# A minibinder against bacterial DnaJ

The site on the bacterial molecular chaperone DnaJ posed a problem of mixed chemistry. Leucine, methionine and aromatic side chains lay along its helices and loops, with charged and polar groups among them. A binder had to cover the nonpolar surface without stripping water from polar groups and leaving them unpaired.

Target sequence: MTKRSETFLSLVHSDPANPLFRFSLGQCLLQEGKAQDALIHLEKAAAAKADWMMPKILLGKCYLALGQKEPAKVVLQEALQCAVSQGHEDPEAELRVLLSQL

Starting 88-residue binder: MSEILKLPMFAGFTPAEKRLVEQIAELYRKYRGGDPRPQFDRVGEAAEKSGLPLADVFRAIGEEIVRAMPSAARPLEEALREVRAERQ

Folding the sequences together gives this model.
Amino acid sequence: MTKRSETFLSLVHSDPANPLFRFSLGQCLLQEGKAQDALIHLEKAAAAKADWMMPKILLGKCYLALGQKEPAKVVLQEALQCAVSQGHEDPEAELRVLLSQL
Amino acid sequence: MSEILKLPMFAGFTPAEKRLVEQIAELYRKYRGGDPRPQFDRVGEAAEKSGLPLADVFRAIGEEIVRAMPSAARPLEEALREVRAERQ
Repeated sequence: MTKRSETFLSLVHSDPANPLFRFSLGQCLLQEGKAQDALIHLEKAAAAKADWMMPKILLGKCYLALGQKEPAKVVLQEALQCAVSQGHEDPEAELRVLLSQL
Repeated sequence: MSEILKLPMFAGFTPAEKRLVEQIAELYRKYRGGDPRPQFDRVGEAAEKSGLPLADVFRAIGEEIVRAMPSAARPLEEALREVRAERQ
């Protein structure tokens, strides 16, 4: 079958502002080793709603894949603040481990 | 009890597919993505324009959420396993 990113590219073309499609496309592209291509989609997903932490986690991982440690720390700290303030224990623990390795 | 499942576009979904949709909606609310109803209507419109079966689009979205946040999406992962079993 075709790559998962091709499905979400079609969906993004149909609704370019859809944050679920941007998030999903960015995730697919990251797993395909295409972090540079994923970056814009994850930035758009994270910008769609400031307290929606899921795209911030992926955006941070995207920056790390690109060797951009400082932007990664910034956005992962934003995601951690979301997890703490919203009470999401499992994502909080994951983020603390990830940040400790930077 | 899910308001999202009252949308007509889900009427023909199997019970496993309905559980999948409900779990995506719950995670979207839980993690402050917003109200899933208008967002899911947009998903439906985009799937139609793209010629993609709606259940496949929601399954694909659910799979990416699980890959992105596996520890935070266990009920969704369970729903995906049920849907995969139906497709075989």

Every structure and outcome here was predicted computationally, and none was tested by experiment. Each variant was made from the running best and compared with it, and all swaps were in the binder.

## Helix 2 and its neighbors

Q39M was predicted to strengthen binding to the target. In helix 2, binder Gln39 had hydrogen-bonded to target Asn18 and rested against target Pro19 and Leu20. Methionine gave up the bond but kept the packing, and its nonpolar chain probably suited those neighbors better than an amide. Contacts also changed elsewhere, with binder Arg32 reaching target Trp52 and binder Tyr28 leaving it. Q39M was carried forward.

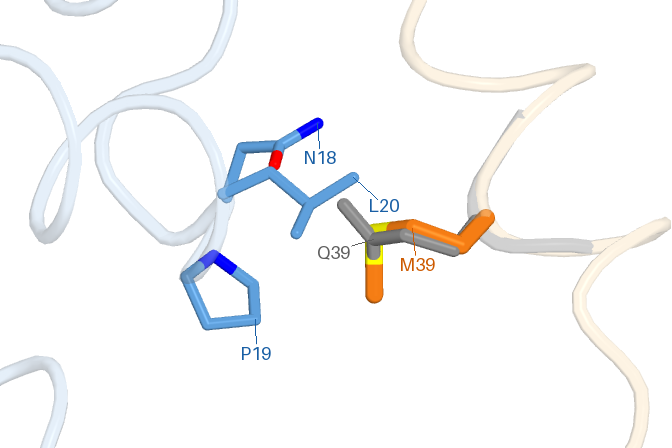
Q39M beside target Asn18, Pro19 and Leu20, with the old side chain gray, the new one orange and target residues blue. Each close-up shows one of several predicted models, with close polar atoms joined by dashes; the description keeps to bonds found in a majority of the models.

The computed effect of K30Q/R42M/E64L on binding was strongly unfavorable, and no reliable complex emerged. Binder Lys30 had touched target His88, while binder Arg42 and Glu64 had formed salt bridges with target Asp15 and Arg4, respectively. Removing both charge pairs may have been costly, but the swaps could not be judged separately.

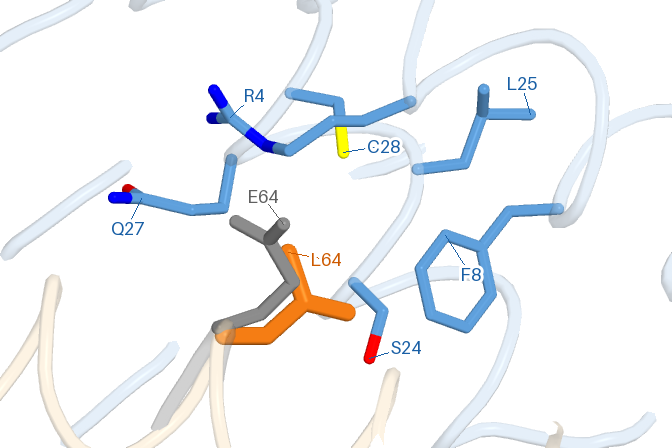
E64L, laid onto the earlier design's pose, near target Arg4, Phe8, Ser24 and Gln27.

All told, the S50K/V57A/E64R variant was predicted to bind far more weakly, and its placement was uncertain. Binder Ser50 had hydrogen-bonded to target Ser10 and Ser14, and binder Val57 had leaned on target Leu11. The swaps replaced a small hydroxyl group with a long cation, trimmed a nonpolar contact and reversed the charge facing target Arg4. Any of these could have contributed.

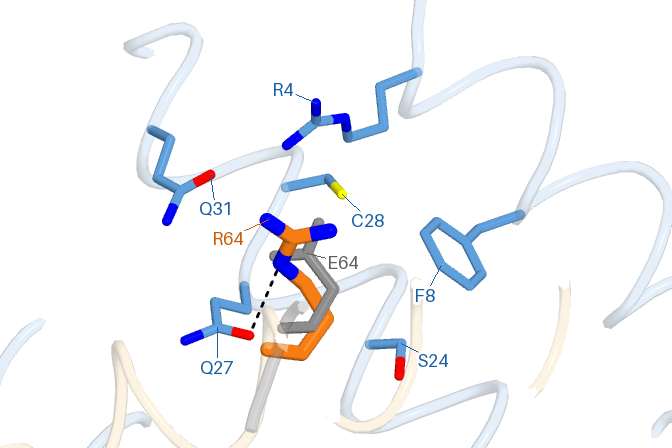
E64R with target Arg4, Phe8, Ser24 and Gln27.

## The aromatic patch and the helix 2 edge

The R32F/V43I/A72Q variant was modelled as engaging the target more strongly than the running best did. In helix 1, binder Arg32 had lain against target Lys49 and Trp52, with a backbone hydrogen bond to the lysine. Phenylalanine lost the bond, kept both neighbors and added target Pro19, a plausible setting for an aromatic ring. Binder Ile43 covered target Phe21 as valine had, and binder Gln72, in a loop, only grazed target His88.

The pose also shifted, bringing binder Met39 onto target Phe21. No single swap could take the credit, and all three joined Q39M in the running best.

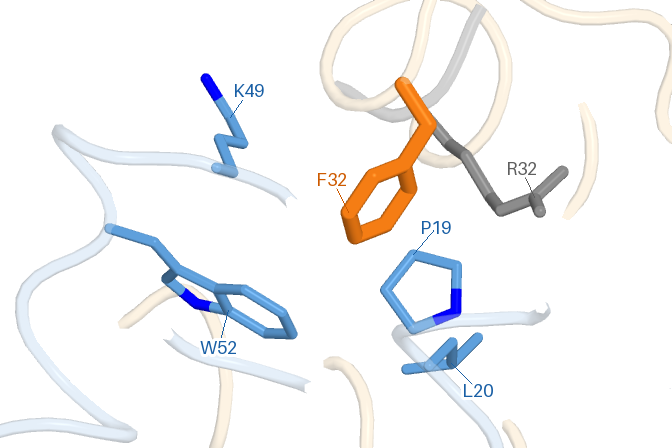
R32F among target Pro19, Leu20, Lys49 and Trp52, with the old binder laid onto the new pose.

Judged against the running best, S50A conferred diminished predicted binding. In the shifted pose, neither serine nor alanine at this helix 2 position touched the target consistently. Farther away, binder Ala60 lost its backbone hydrogen bond to target Arg4, and binder Arg67 left target Phe23. Local contacts did not explain the result.

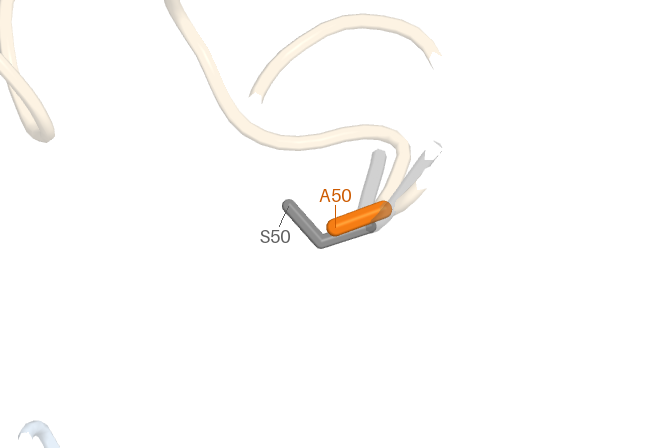
S50A, with no target residue close enough to be drawn.

Y31L/E64R/I65V was likely a poorer binder than the running best, according to the prediction. Binder Leu31 kept tyrosine's contact with target Lys49 and added target Trp52, while binder Val65 stayed on target Leu20. Binder Arg64 hydrogen-bonded to target Gln31, but replaced the salt bridge to target Arg4 with a nearby like charge. Repulsion was a plausible cost, though it was not isolated. The complex still formed in the model, so arginine here did not by itself prevent docking.

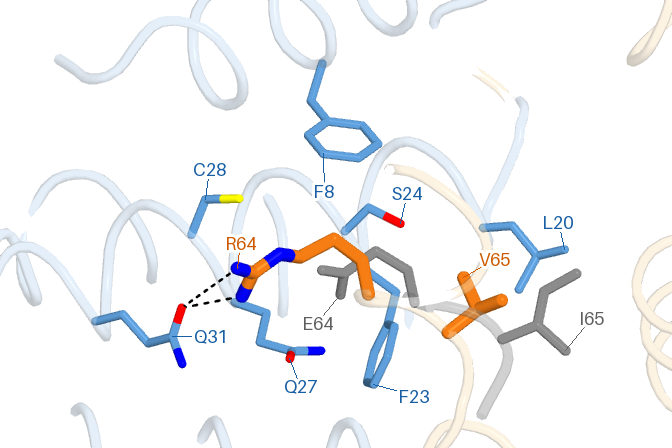
E64R and I65V with target Phe8, Leu20, Ser24, Gln27 and Gln31.

## Outer positions and the loop after helix 2

D41R/S50A/R59L was predicted to weaken binding. None of these positions in helices 2 and 3 held a lasting target contact before or after, although binder Arg42 slipped off target Ser14 and Phe21. S50A had already been a setback alone, so the other swaps were not necessarily responsible.

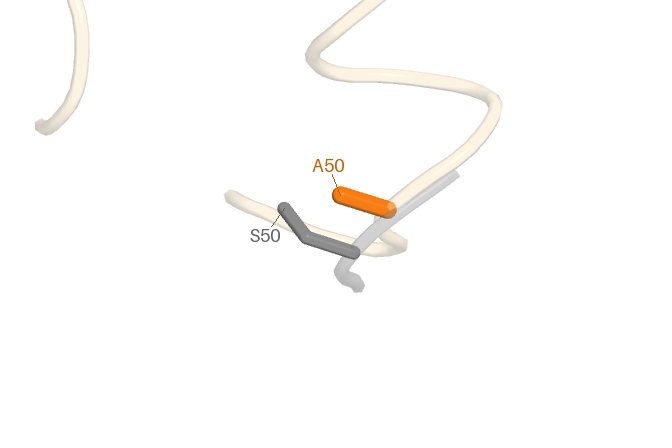
S50A in the D41R/S50A/R59L variant, with no target residue near enough to show.

The computed effect of P15E on binding was essentially null. Binder Pro15 sat in helix 1, out of steady contact with the target, and glutamate found no partner either. The swap was not kept.

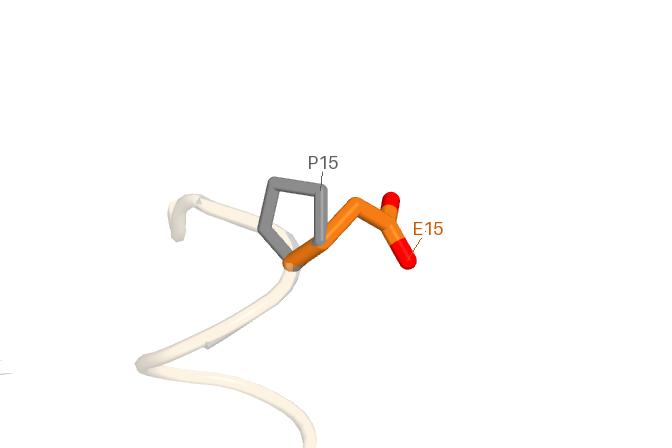
P15E, with no target residue within drawing range.

Overall, the L52K variant was expected to bind much more weakly. Binder Leu52, in the loop between helices 2 and 3, had only brushed target Lys3 and Thr7. Lysine gained a hydrogen bond to that threonine, but binder Ala60 and Arg67 lost their packing on target Phe8 and Phe23, respectively. A new positive charge near target Lys3 may have been unwelcome, or the leucine may have supported the binder's own fold.

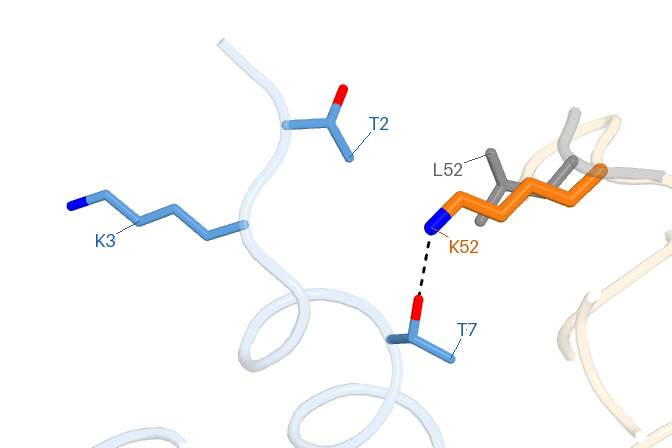
L52K near target Thr2, Lys3 and Thr7.

The E48K/S50A/L52K variant was modelled as engaging the target far less strongly than the running best did. Binder positions 48 and 50 remained without steady contacts, and binder Lys52 again bonded to target Thr7. The pose moved, and binder Arg67 again left target Phe23. L52K alone had produced a large loss, so the role of E48K remained unclear.

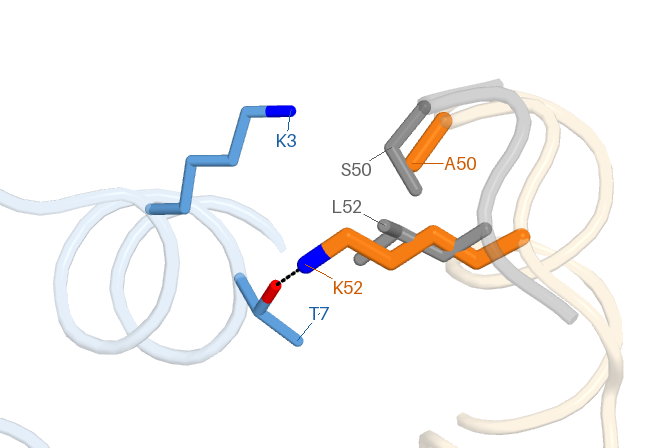
L52K and S50A, shown with target Lys3 and Thr7.

## The end of helix 3

Compared with the running best, A68G conferred sharply diminished predicted binding. Binder Ala68 had nestled against target Phe23 and Trp52, with a backbone hydrogen bond to the tryptophan. Glycine lost that bond and merely skimmed both rings, and binder Ile61 came off target Phe21. The methyl group probably filled a small space, and glycine may also have loosened the helix.

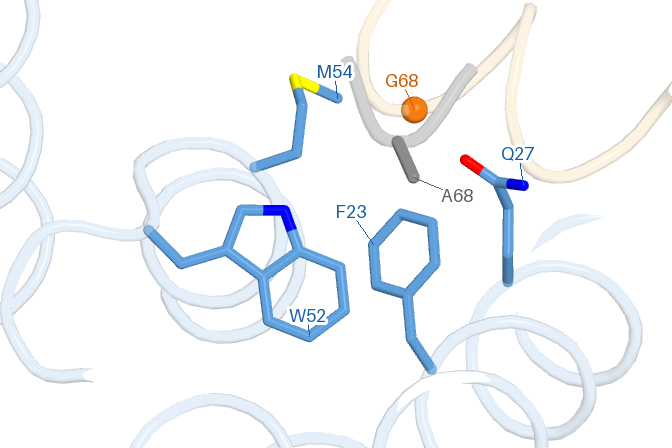
A68G with target Phe23, Gln27, Trp52 and Met54.

I65V/A68Q/P70K came out of the prediction as likely a much poorer binder. The shorter binder Val65 scarcely reached target Leu20. Binder Gln68 touched target Phe23 and Met54 but lost alanine's packing and bond with target Trp52. In the following loop, binder Lys70 abandoned proline's contact with target Met54. Close nonpolar fit seemed to suffer at each position, though the blame could not be divided.

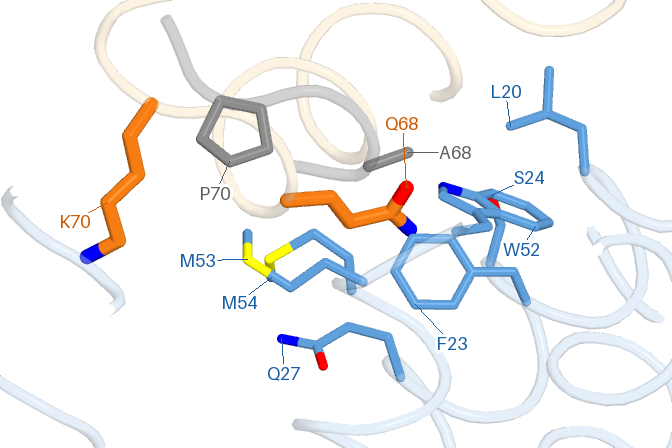
A68Q and P70K near target Phe23, Trp52, Met53 and Met54.

## The central face and its borders

Y28W/F32I/I61K was predicted to weaken binding severely, leaving no trustworthy pose. Binder Tyr28 had been marginal, just reaching target Asn18 and Leu20. The other swaps removed the ring beside target Pro19 and Trp52 and put a charge where binder Ile61 had met target Phe8 and Phe21. Burying lysine there would probably be expensive, but it was never tried alone.

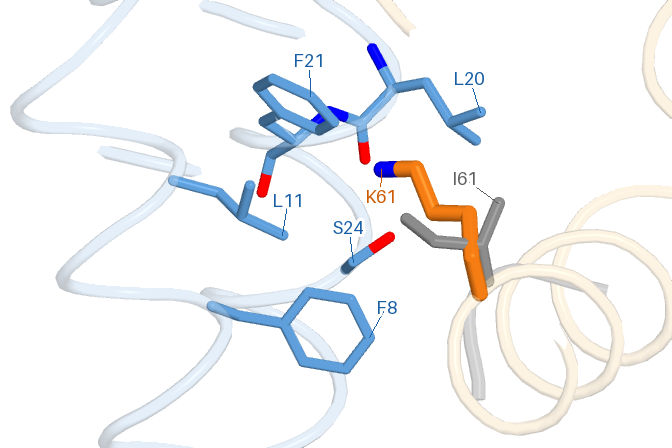
I61K, laid onto the earlier design's pose, among target Phe8, Leu11, Leu20 and Phe21.

The computed effect of R42G on binding was about neutral. Binder Arg42 had lain across target Ser14, Asp15 and Phe21, whereas glycine kept only a faint touch on the aspartate. The pose shifted, and binder Lys30 and Tyr31 picked up target His88, which may have compensated. The running best retained arginine.

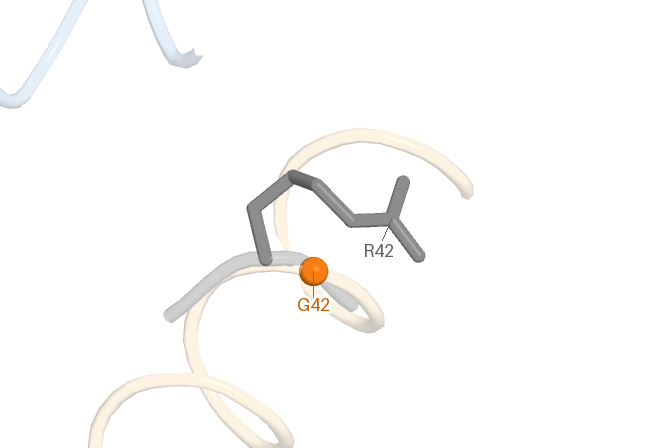
R42G, with the old binder laid onto the new pose and no target residue close enough to be drawn.

Taken together, F32N/A46M/E64Q was predicted to bind far more weakly, with no dependable docking arrangement. It replaced the ring of binder Phe32 with a small amide, enlarged binder Ala46 against target Leu11 and neutralized binder Glu64 opposite target Arg4. Lost packing, crowding and the missing charge were all possible causes.

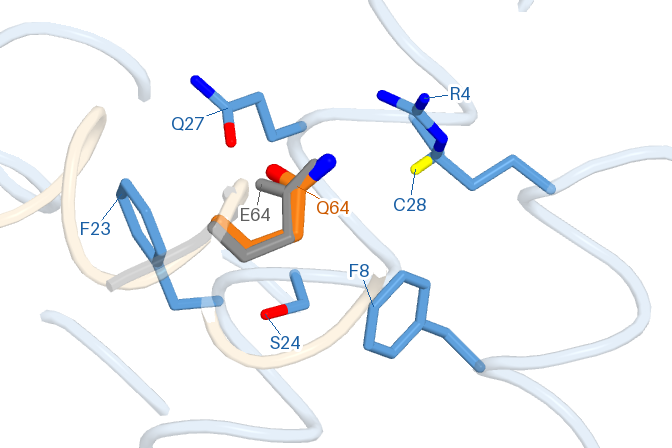
E64Q with target Arg4, Phe8, Ser24 and Gln27.

The A46H/P70H/Q72H variant was modelled as engaging the target much less strongly than the running best did. Binder His46 kept alanine's contact with target Leu11, reached target Thr7 and hydrogen-bonded to target Ser10. Binder His70 traded target Met54 for Pro91, and binder His72 settled against target His88. Meanwhile, binder Ala60 left target Arg4 and Phe8, and binder Ile61 left target Phe21. The new peripheral contacts apparently came at the expense of central ones.

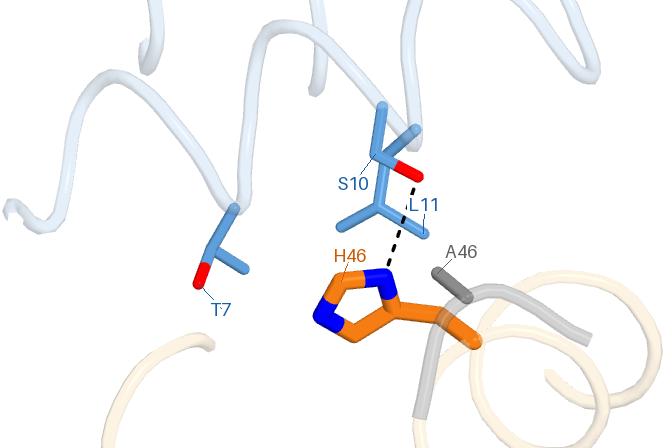
A46H beside target Thr7, Ser10 and Leu11.

Against the running best, A68Y conferred greatly diminished predicted binding, and the binder could not be placed with confidence. Tyrosine was probably too large for the space that alanine occupied against target Phe23 and Trp52. Read with the glycine and glutamine variants, this suggested a narrow size preference.

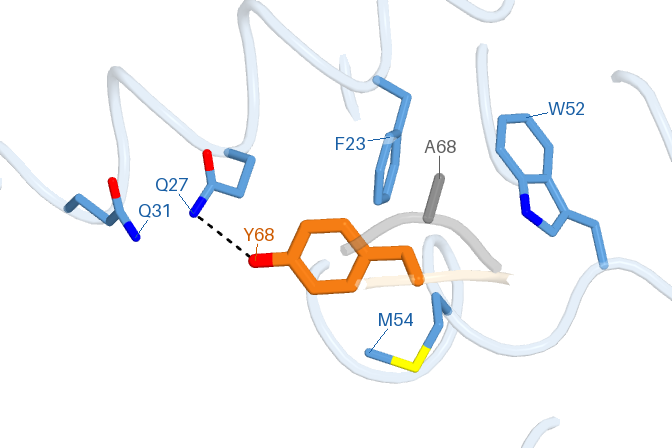
A68Y with target Phe23, Gln27, Trp52 and Met54.

## What the target wants from a binder

The best design overall carried R32F/Q39M/V43I/A72Q. It was predicted to bind better than the starting design, with a confidently modelled interface.

Final sequence: MSEILKLPMFAGFTPAEKRLVEQIAELYRKYFGGDPRPMFDRIGEAAEKSGLPLADVFRAIGEEIVRAMPSQARPLEEALREVRAERQ

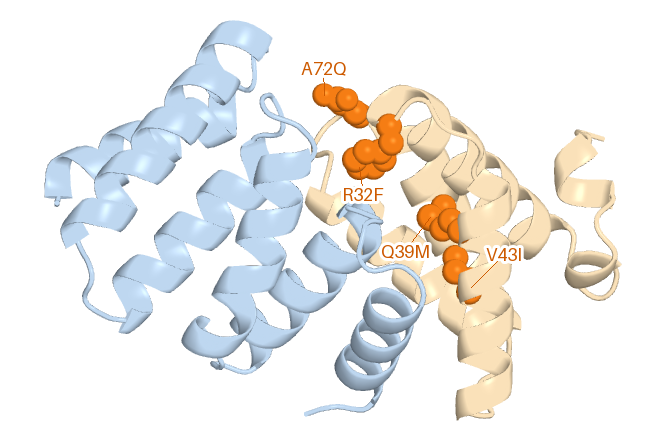
The final complex, with the target pale blue, the binder pale orange and side chains that differ from the start as orange spheres.

The predictions favored nonpolar coverage of the target's aromatic face. Binder Met39, Ile43 and Ile61 gathered on target Phe21, with binder Ala60 and Ile61 on target Phe8 and binder Ile65 on target Leu20. Binder Phe32 met target Pro19 and Trp52, and binder Pro70 covered target Met54. Among these, only methionine at 39 was supported by a single swap. The clearest size preference was for alanine at binder position 68, against target Phe23 and Trp52.

At the rim, the models favored acidic side chains facing target Arg4, supplied by binder Glu63 and Glu64, although every change at 64 came with other swaps. They also favored keeping binder Ser50 and Leu52 despite their sparse contacts, while binder positions 15 and 42 tolerated the single swaps tried. The predictions argued against lysine at binder position 52, against shrinking or enlarging binder Ala68 and, more tentatively, against charge or bulk that displaced helix 3 from target Phe8 and Phe21.